User: The target is a YchJ-like middle NTF2-like domain-containing protein from Chlamydiota, possibly just one domain of it, and the binder is a nanobody.

Target: MKCLCHSGLPHSECCGPYHARKILPESALQLMRSRYSAYAYKHPEYIIATTHPENPFFSKDSAAWTESILQFCKKTEFRGLKILEFVEGDQEAFVTFLAHIFQNGKDVSFQETSRFIKVGDRWLYHSMQ

Starting nanobody: QVQLVESGGGLVQAGGSLRLSCAASGFTFSDYNVHWYRQAPGKEREWVAAITSIDNITHYADSVKGRFTISRDNAKNTVYLQMNSLKPEDTAVYYCNVVRVSAAMGRDEYWGQGTQVTVSA

Here is the predicted structure of the unmutated complex.
């Protein structure tokens, strides 16, 4: 099965090991791709675990946050992902991407430059720029 | 404060033209997909057209294809709906709607107050 991150690789050779928590993404780019596919595969626990506490949507109410993510996933078609730019430093990185998505039959595709921060061995999604 | 203000509605004879505007303030307009909806009395709100934030891709309802054109000017924070060959069936309140999705799955959505379009036979 091709991975829903649109890498062209089988899921088991791409995002699967990250979603199973067997290994950590080595780069913010791998993290970003794995978060996109986690939404597509409806893995809210992965989204919560990889979000930096300073993110505006970070919530200590894990049950409500989980439900919110699942409702989003149910309403959304994840049709594509294109990486436009990637800049990585030692502790901070930026990924600019185009997400091709539809919600309720409507095109709501977006471009974002996402900021990622490394905490210990883990890249976390921090915020949009 | 976030505002969307529609304008350009009015009374027009069938076959005529109107241009609706939706002026935005209080947010980064260029990041949002824009939709026009309309609602006739006693009917459900109907989607009309959309223009995306990425590459200005346009989408239209079948009932308006070839007659309506959506466009945007990000420098003026404004979206336009050019309505040509108007029919009495186009009579409705027209609403501007903006939507942005982010990687944190936040959905920001705002609606305008609406502008009346009346097409007389």
């Amino acid at each position: 099965m091709k991975c829903l991150c649109h890498s062209g690789l089988p899921h088991s050779e791409c995002c699967g090991p990250y979603h199973a928590r067997k290994i950590l993404p080595e780069s913010a780019l791998q993290l970003m791709r794995s978060r996109y596919s986690a939404y597509a595969y409806k893995h809210p626990e992965y989204i919560i675990a990889t979000t930096h506490p300073e993110n505006p949507f970070f919530s200590k109410d894990s049950a409500a946050w989980t439900e919110s993510i699942l409702q989003f996933c149910k309403k959304t078609e994840f049709r594509g992902l294109k990486i436009l730019e990637f800049v990585e430093g030692d502790q901070e990185a930026f990924v600019t991407f185009l997400a091709h998505i539809f919600q309720n039959g409507k095109d709501v595709s977006f471009q974002e430059t996402s900021r990622f921060i490394k905490v210990g061995d883990r890249w976390l999604y921090h915020s949009m720029q | 404060q976030v505002q969307l203000v529609e304008s350009g509605g009015g009374l027009v004879q069938a076959g005529g033209s109107l241009r609706l505007s939706c002026a935005a303030s209080g947010f980064t307009f260029s990041d949002y997909n824009v939709h026009w909806y309309r609602q006739a009395p006693g009917k459900e709100r109907e989607w009309v057209a959309a223009i995306t934030s990425i590459d200005n891709i346009t989408h239209y309802a079948d009932s308006v294809k070839g007659r309506f054109t959506i466009s945007r000017d990000n420098a003026k924070n404004t979206v336009y709906l050019q309505m040509n060959s108007l029919k009495p069936e186009d009579t409705a309140v027209y609403y501007c709607n903006v939507v942005r999705v982010s990687a944190a799955m936040g959905r920001d959505e705002y609606w305008g107050q609406g502008t009346q379009v009346t097409v007389s036979a």

What is the site like?

Model: It combines an aromatic patch, including target Y39, F72, F97 and F110, with a loop running from K106 to S109. The nanobody's CDR3 meets the aromatics, while CDR1 and CDR2 lie along the loop. Numbering is sequential along each chain, with no antibody scheme. All structures and binding effects here are computational predictions, not experimental measurements.

User: Each candidate makes swaps in the incumbent, the best nanobody so far. Does V101I+A103M do anything to binding at all?

Model: Yes, it is predicted to weaken it. In the starting CDR3, V101 nestles against target F72, I101, V108 and F110, and A103's backbone hydrogen-bonds to target Y39 and E112. The candidate has no reliable pose, so contacts can't explain the loss.

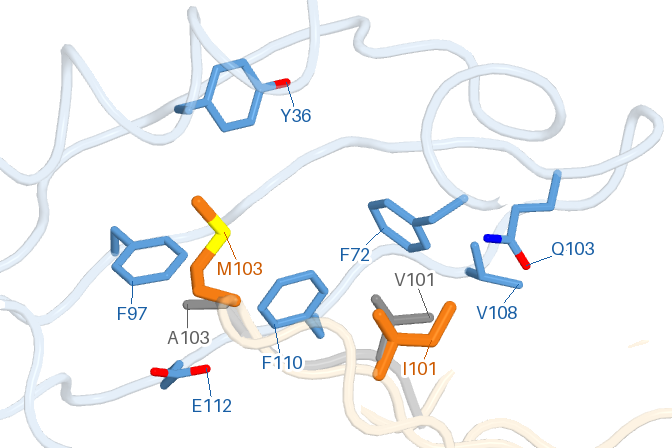
V101I+A103M near target F72, F97 and F110, with old side chains gray, new ones orange and target residues blue. In every panel, a dashed line is a polar contact in that particular model; the text counts only contacts that most of the models share.

User: In what direction, if any, would T52I+A103F move binding?

Model: Sharply upward, by prediction, making this the incumbent. CDR2 position 52 rests on target D107 either way. Binder F103 gives up alanine's backbone hydrogen bonds but reaches target Y36, Y39, F72, F78, F97 and F110. Filling that aromatic pocket plausibly drives the gain, though the swaps aren't separated.

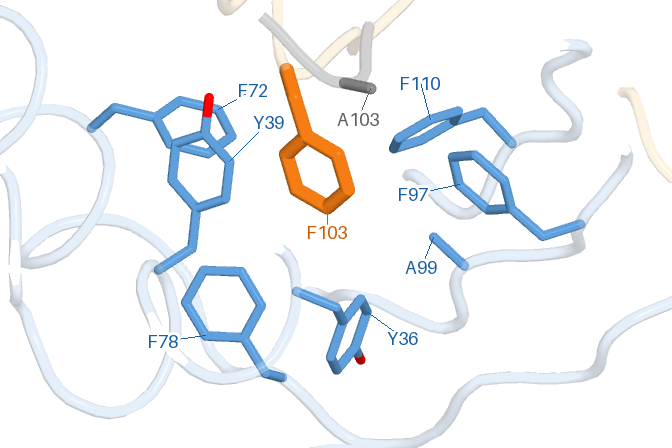
A103F among target Y36, Y39, F72, F78, F97 and F110.

User: I only have budget for variants that improve binding. Does H59Y+R100S qualify?

Model: It doesn't; predicted binding drops steeply. Binder H59, in CDR2, hydrogen-bonds to target D107, while R100, in CDR3, only grazes target M128. No dependable pose emerges to show which swap matters.

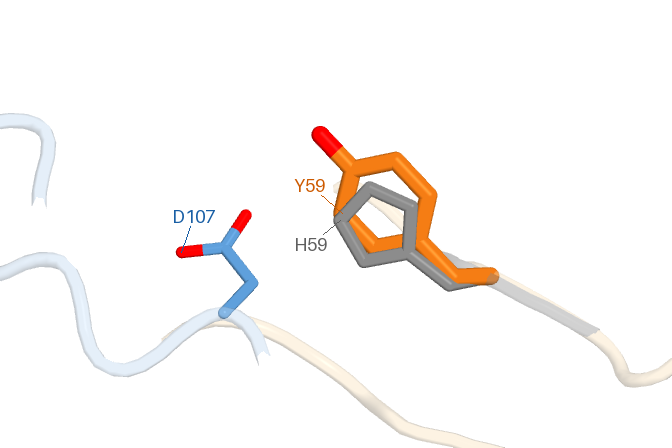
H59Y beside target D107, with the variant laid onto the earlier design's pose.

User: I'm tempted to drop N33S+S102T from the panel. Would that mean missing a better binder?

Model: No, drop it; modelled binding declines. Binder N33, in CDR1, hydrogen-bonds to the backbone of target V108 and S109, which the shorter serine fails to do. Binder T102 leans on target M128, and F103 shifts off target F72, F78 and F110. Either disturbance could be costly.

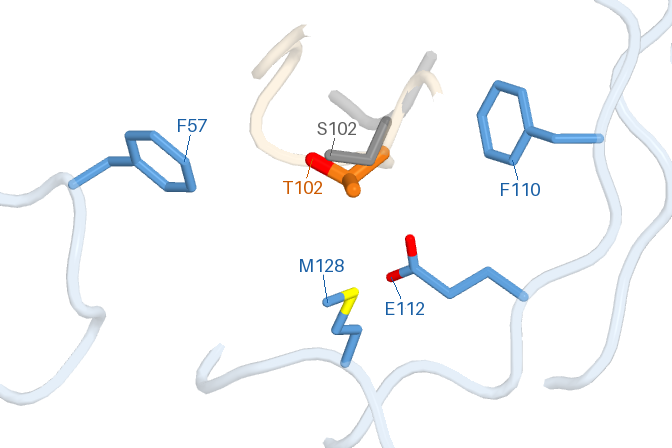
S102T near target F110, E112 and M128.

User: What's the likely effect of I54L+F103I?

Model: Likely a large loss in binding. Binder I54, in CDR2, lies against target L98, S109 and F110, and F103 fills the aromatic pocket. Both swaps stay hydrophobic, so shape may matter, but the candidate's placement is too uncertain to tell.

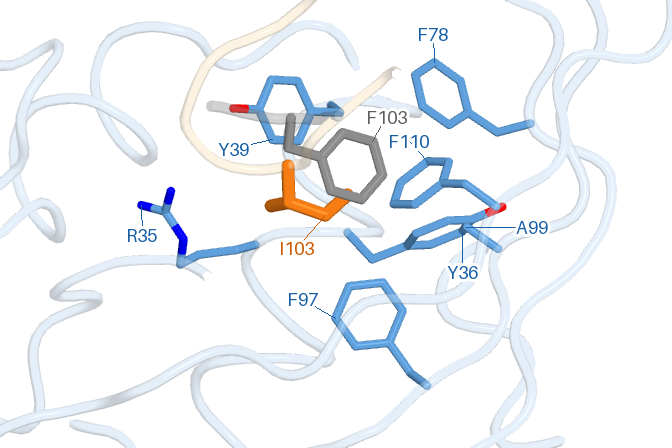
F103I near target Y36, Y39, F78 and F97.

User: Is H35E+A104R better, worse, or the same as the incumbent?

Model: Much worse, as predicted. Binder H35, in CDR1, hydrogen-bonds to target D107's backbone, and A104 touches target F57 and Y125. Glutamate might be repelled by that aspartate, and arginine might be too long, but no trustworthy pose supports either guess.

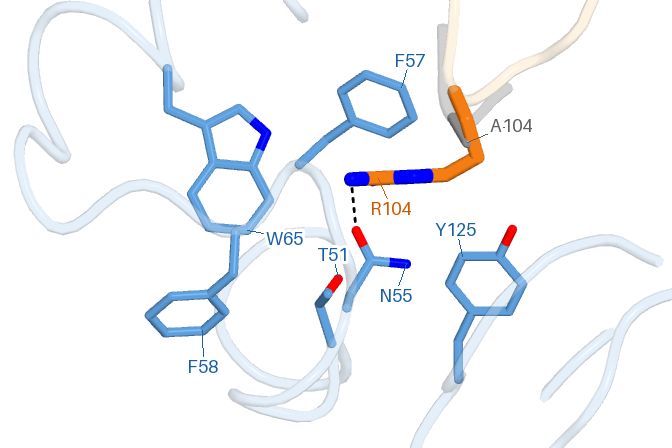
A104R near target N55, F57 and Y125.

User: Does N33A+F103A affect binding at all?

Model: Yes, it is expected to weaken it greatly. Binder A33 cannot make asparagine's hydrogen bonds to the target loop. Binder A103 makes backbone hydrogen bonds to target R35, Y39 and E112 but vacates the pocket, and M105 moves toward target Y39 and F72. Those contacts apparently don't compensate.

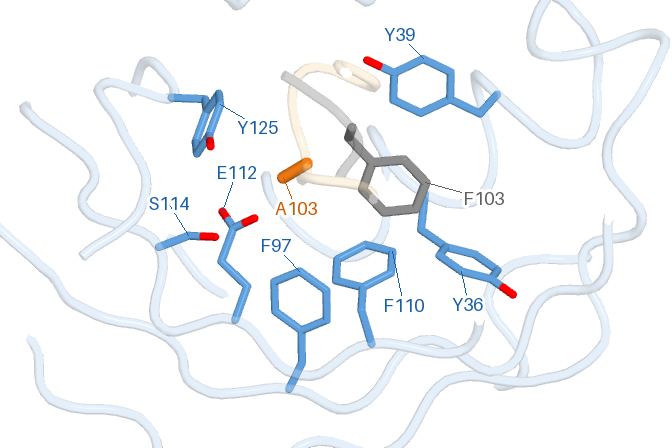
F103A near target Y39, F97, E112 and Y125.

User: Which way, if any, would N33D+I54S move binding?

Model: Far downward, in the prediction. Aspartate lacks the amide that lets binder N33 donate hydrogen bonds, and serine offers target L98 and F110 little nonpolar surface. These are chemical inferences, since the candidate has no settled pose.

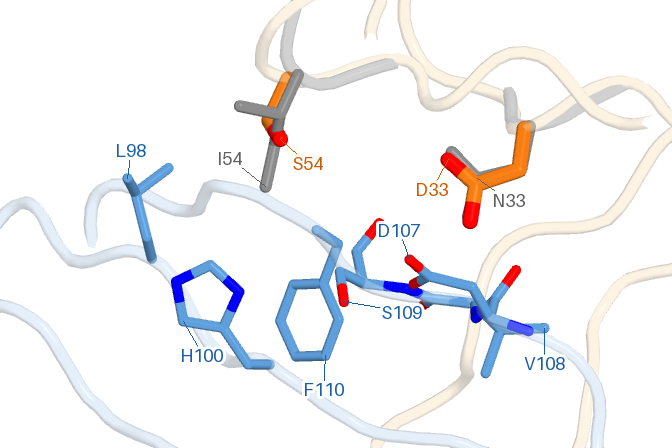
N33D+I54S near target L98, V108, S109 and F110, with the variant laid onto the earlier design's pose.

User: Does N33A+M105L qualify for my budget?

Model: It doesn't; computed binding falls heavily. In CDR3, L105 keeps methionine's contacts with target F57 and M128, whereas A33 loses its hold on the target backbone and merely brushes D107. That casts suspicion on binder position 33, where every replacement so far forfeits those bonds or lacks a clear pose.

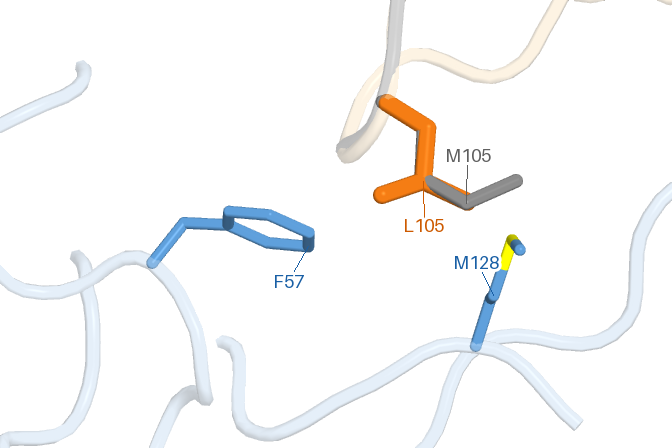
M105L beside target F57 and M128.

User: If I drop I57P+V101T, do I miss a better binder?

Model: No, drop it; predicted binding declines sharply. Binder I57 has no lasting target contact, though proline could distort CDR2. Threonine would bring a hydroxyl into binder V101's hydrophobic niche. Without a credible pose, both explanations remain conjecture.

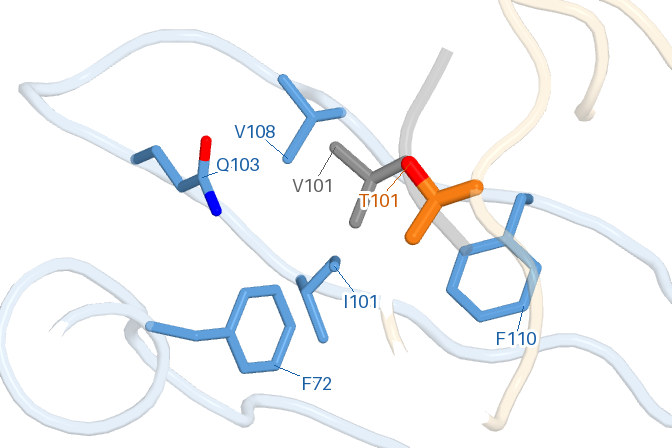
V101T near target F72, I101, V108 and F110.

User: What effect is likely from S102T+F103A?

Model: Likely a major loss in binding. Binder T102 settles on target M128, which serine only skims. Binder A103 hydrogen-bonds through its backbone to target Y39 and E112, and M105 again drifts toward the aromatics. The missing ring is the probable cost.

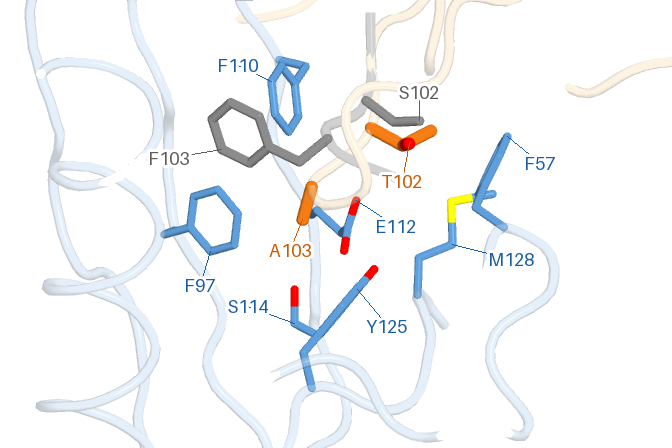
S102T+F103A near target F97, F110, E112 and M128.

User: Is I57T+M105F better, worse, or the same?

Model: Better, by prediction, so both swaps join the incumbent. Binder position 57 still makes no steady target contact. Binder F105 keeps target F57 and M128 as partners, and S102 gains a hydrogen bond to target E112. A ring may fit there more snugly than methionine or leucine, though T57 could help indirectly.

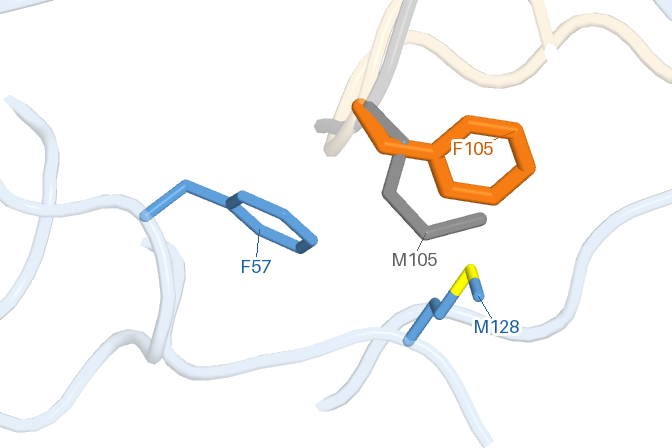
M105F beside target F57 and M128.

User: Does H59Y+V101L do anything to binding?

Model: Yes, it greatly weakens modelled binding. Binder Y59 preserves the hydrogen bond to target D107. Binder L101 keeps target I101, V108 and F110 but loses F72. Since isoleucine and threonine also appear in losing candidates, this niche may prefer valine, although H59Y has now featured in two losses as well.

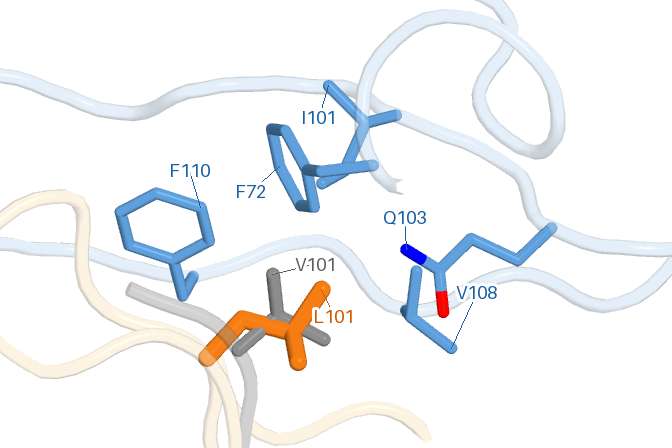
V101L near target F72, I101, V108 and F110.

User: In what direction would I52S+F103A move binding, if any?

Model: Steeply downward, as computed. Binder S52 scarcely reaches target D107, A103 empties the pocket, and S102 loses its bond to target E112. Binder F105 swings over to target Y39, F72 and F78, abandoning F57 and M128, so it seems a poor substitute for having both rings.

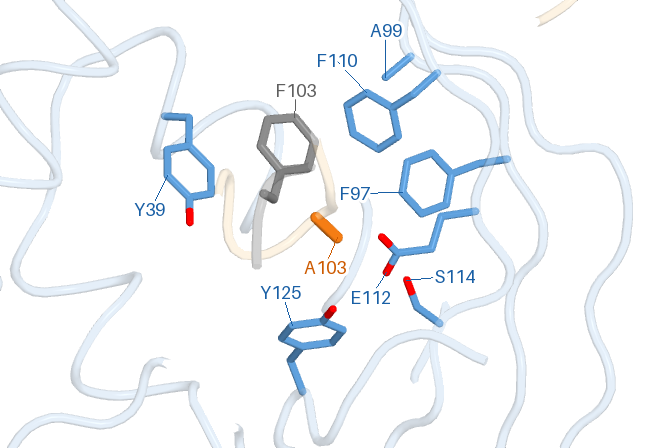
F103A near target Y39, F97, E112 and Y125.

User: On the same budget, does I54V+G106Y qualify?

Model: It doesn't; expected binding goes far down. Binder V54 retains isoleucine's partners, target L98 and S109 through Q111. In CDR3, G106 only grazes target F72, and Y106 lies against target F57 instead. Binder F103 slips off target Y39 and F72, and S102's hydrogen bond disappears, suggesting an unfavorable CDR3 rearrangement.

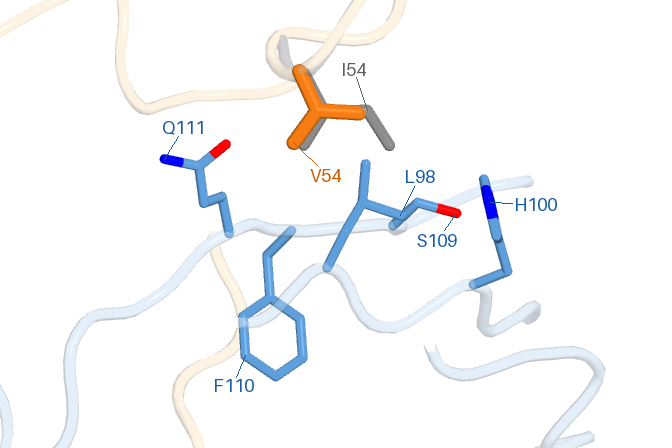
I54V near target L98, S109, F110 and Q111.

User: Would dropping A104D+G106F mean missing a better binder?

Model: Yes, keep it; it is predicted to bind better and becomes the incumbent. Binder D104 retains alanine's contacts with target F57 and M128 and adds hydrogen bonds to target N55, Y125 and the M128 backbone. A short carboxylate may suit these donors better than arginine does. Binder F106 covers target Y39, S68, I69 and F72, a largely nonpolar surface that Y106 misses. Either swap or both may be responsible.

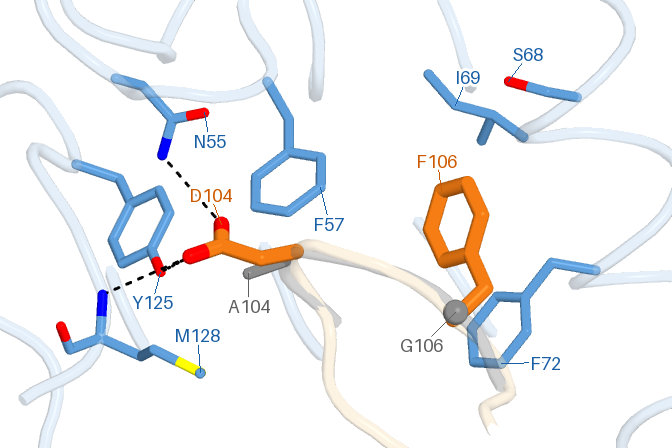
A104D+G106F among target N55, F57, S68, I69, F72, Y125 and M128.

User: Which design is best overall?

Model: The one carrying T52I+I57T+A103F+A104D+M105F+G106F. It is predicted to bind far better than the start, with a confidently modelled interface.

Its sequence is: QVQLVESGGGLVQAGGSLRLSCAASGFTFSDYNVHWYRQAPGKEREWVAAIISIDNTTHYADSVKGRFTISRDNAKNTVYLQMNSLKPEDTAVYYCNVVRVSFDFFRDEYWGQGTQVTVSA

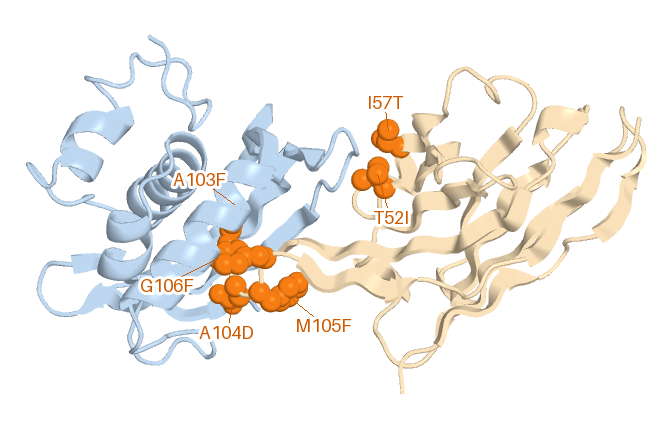
The whole final complex, with the target pale blue, the binder pale orange and side chains that differ from the start as orange spheres.

User: What does this target want from a binder?

Model: The predictions favor an aromatic CDR3: phenylalanine at 103 in the pocket, at 105 against target F57 and M128, and at 106 beside target I69 and F72. Alongside these, they favor a compact valine at 101, serine at 102 bonding to target E112, and aspartate at 104 reaching target N55 and Y125.

Along the target's K106 to Q111 stretch, they favor hydrogen bonds from binder N33, H35 and H59, with isoleucines at 52 and 54 for packing.

Because swaps come in pairs, individual preferences are inferred. Still, the predictions argue against removing binder F103's ring or N33's amide, placing arginine at 104 or tyrosine at 106, and assuming that conservative swaps at 54 or 101 are harmless.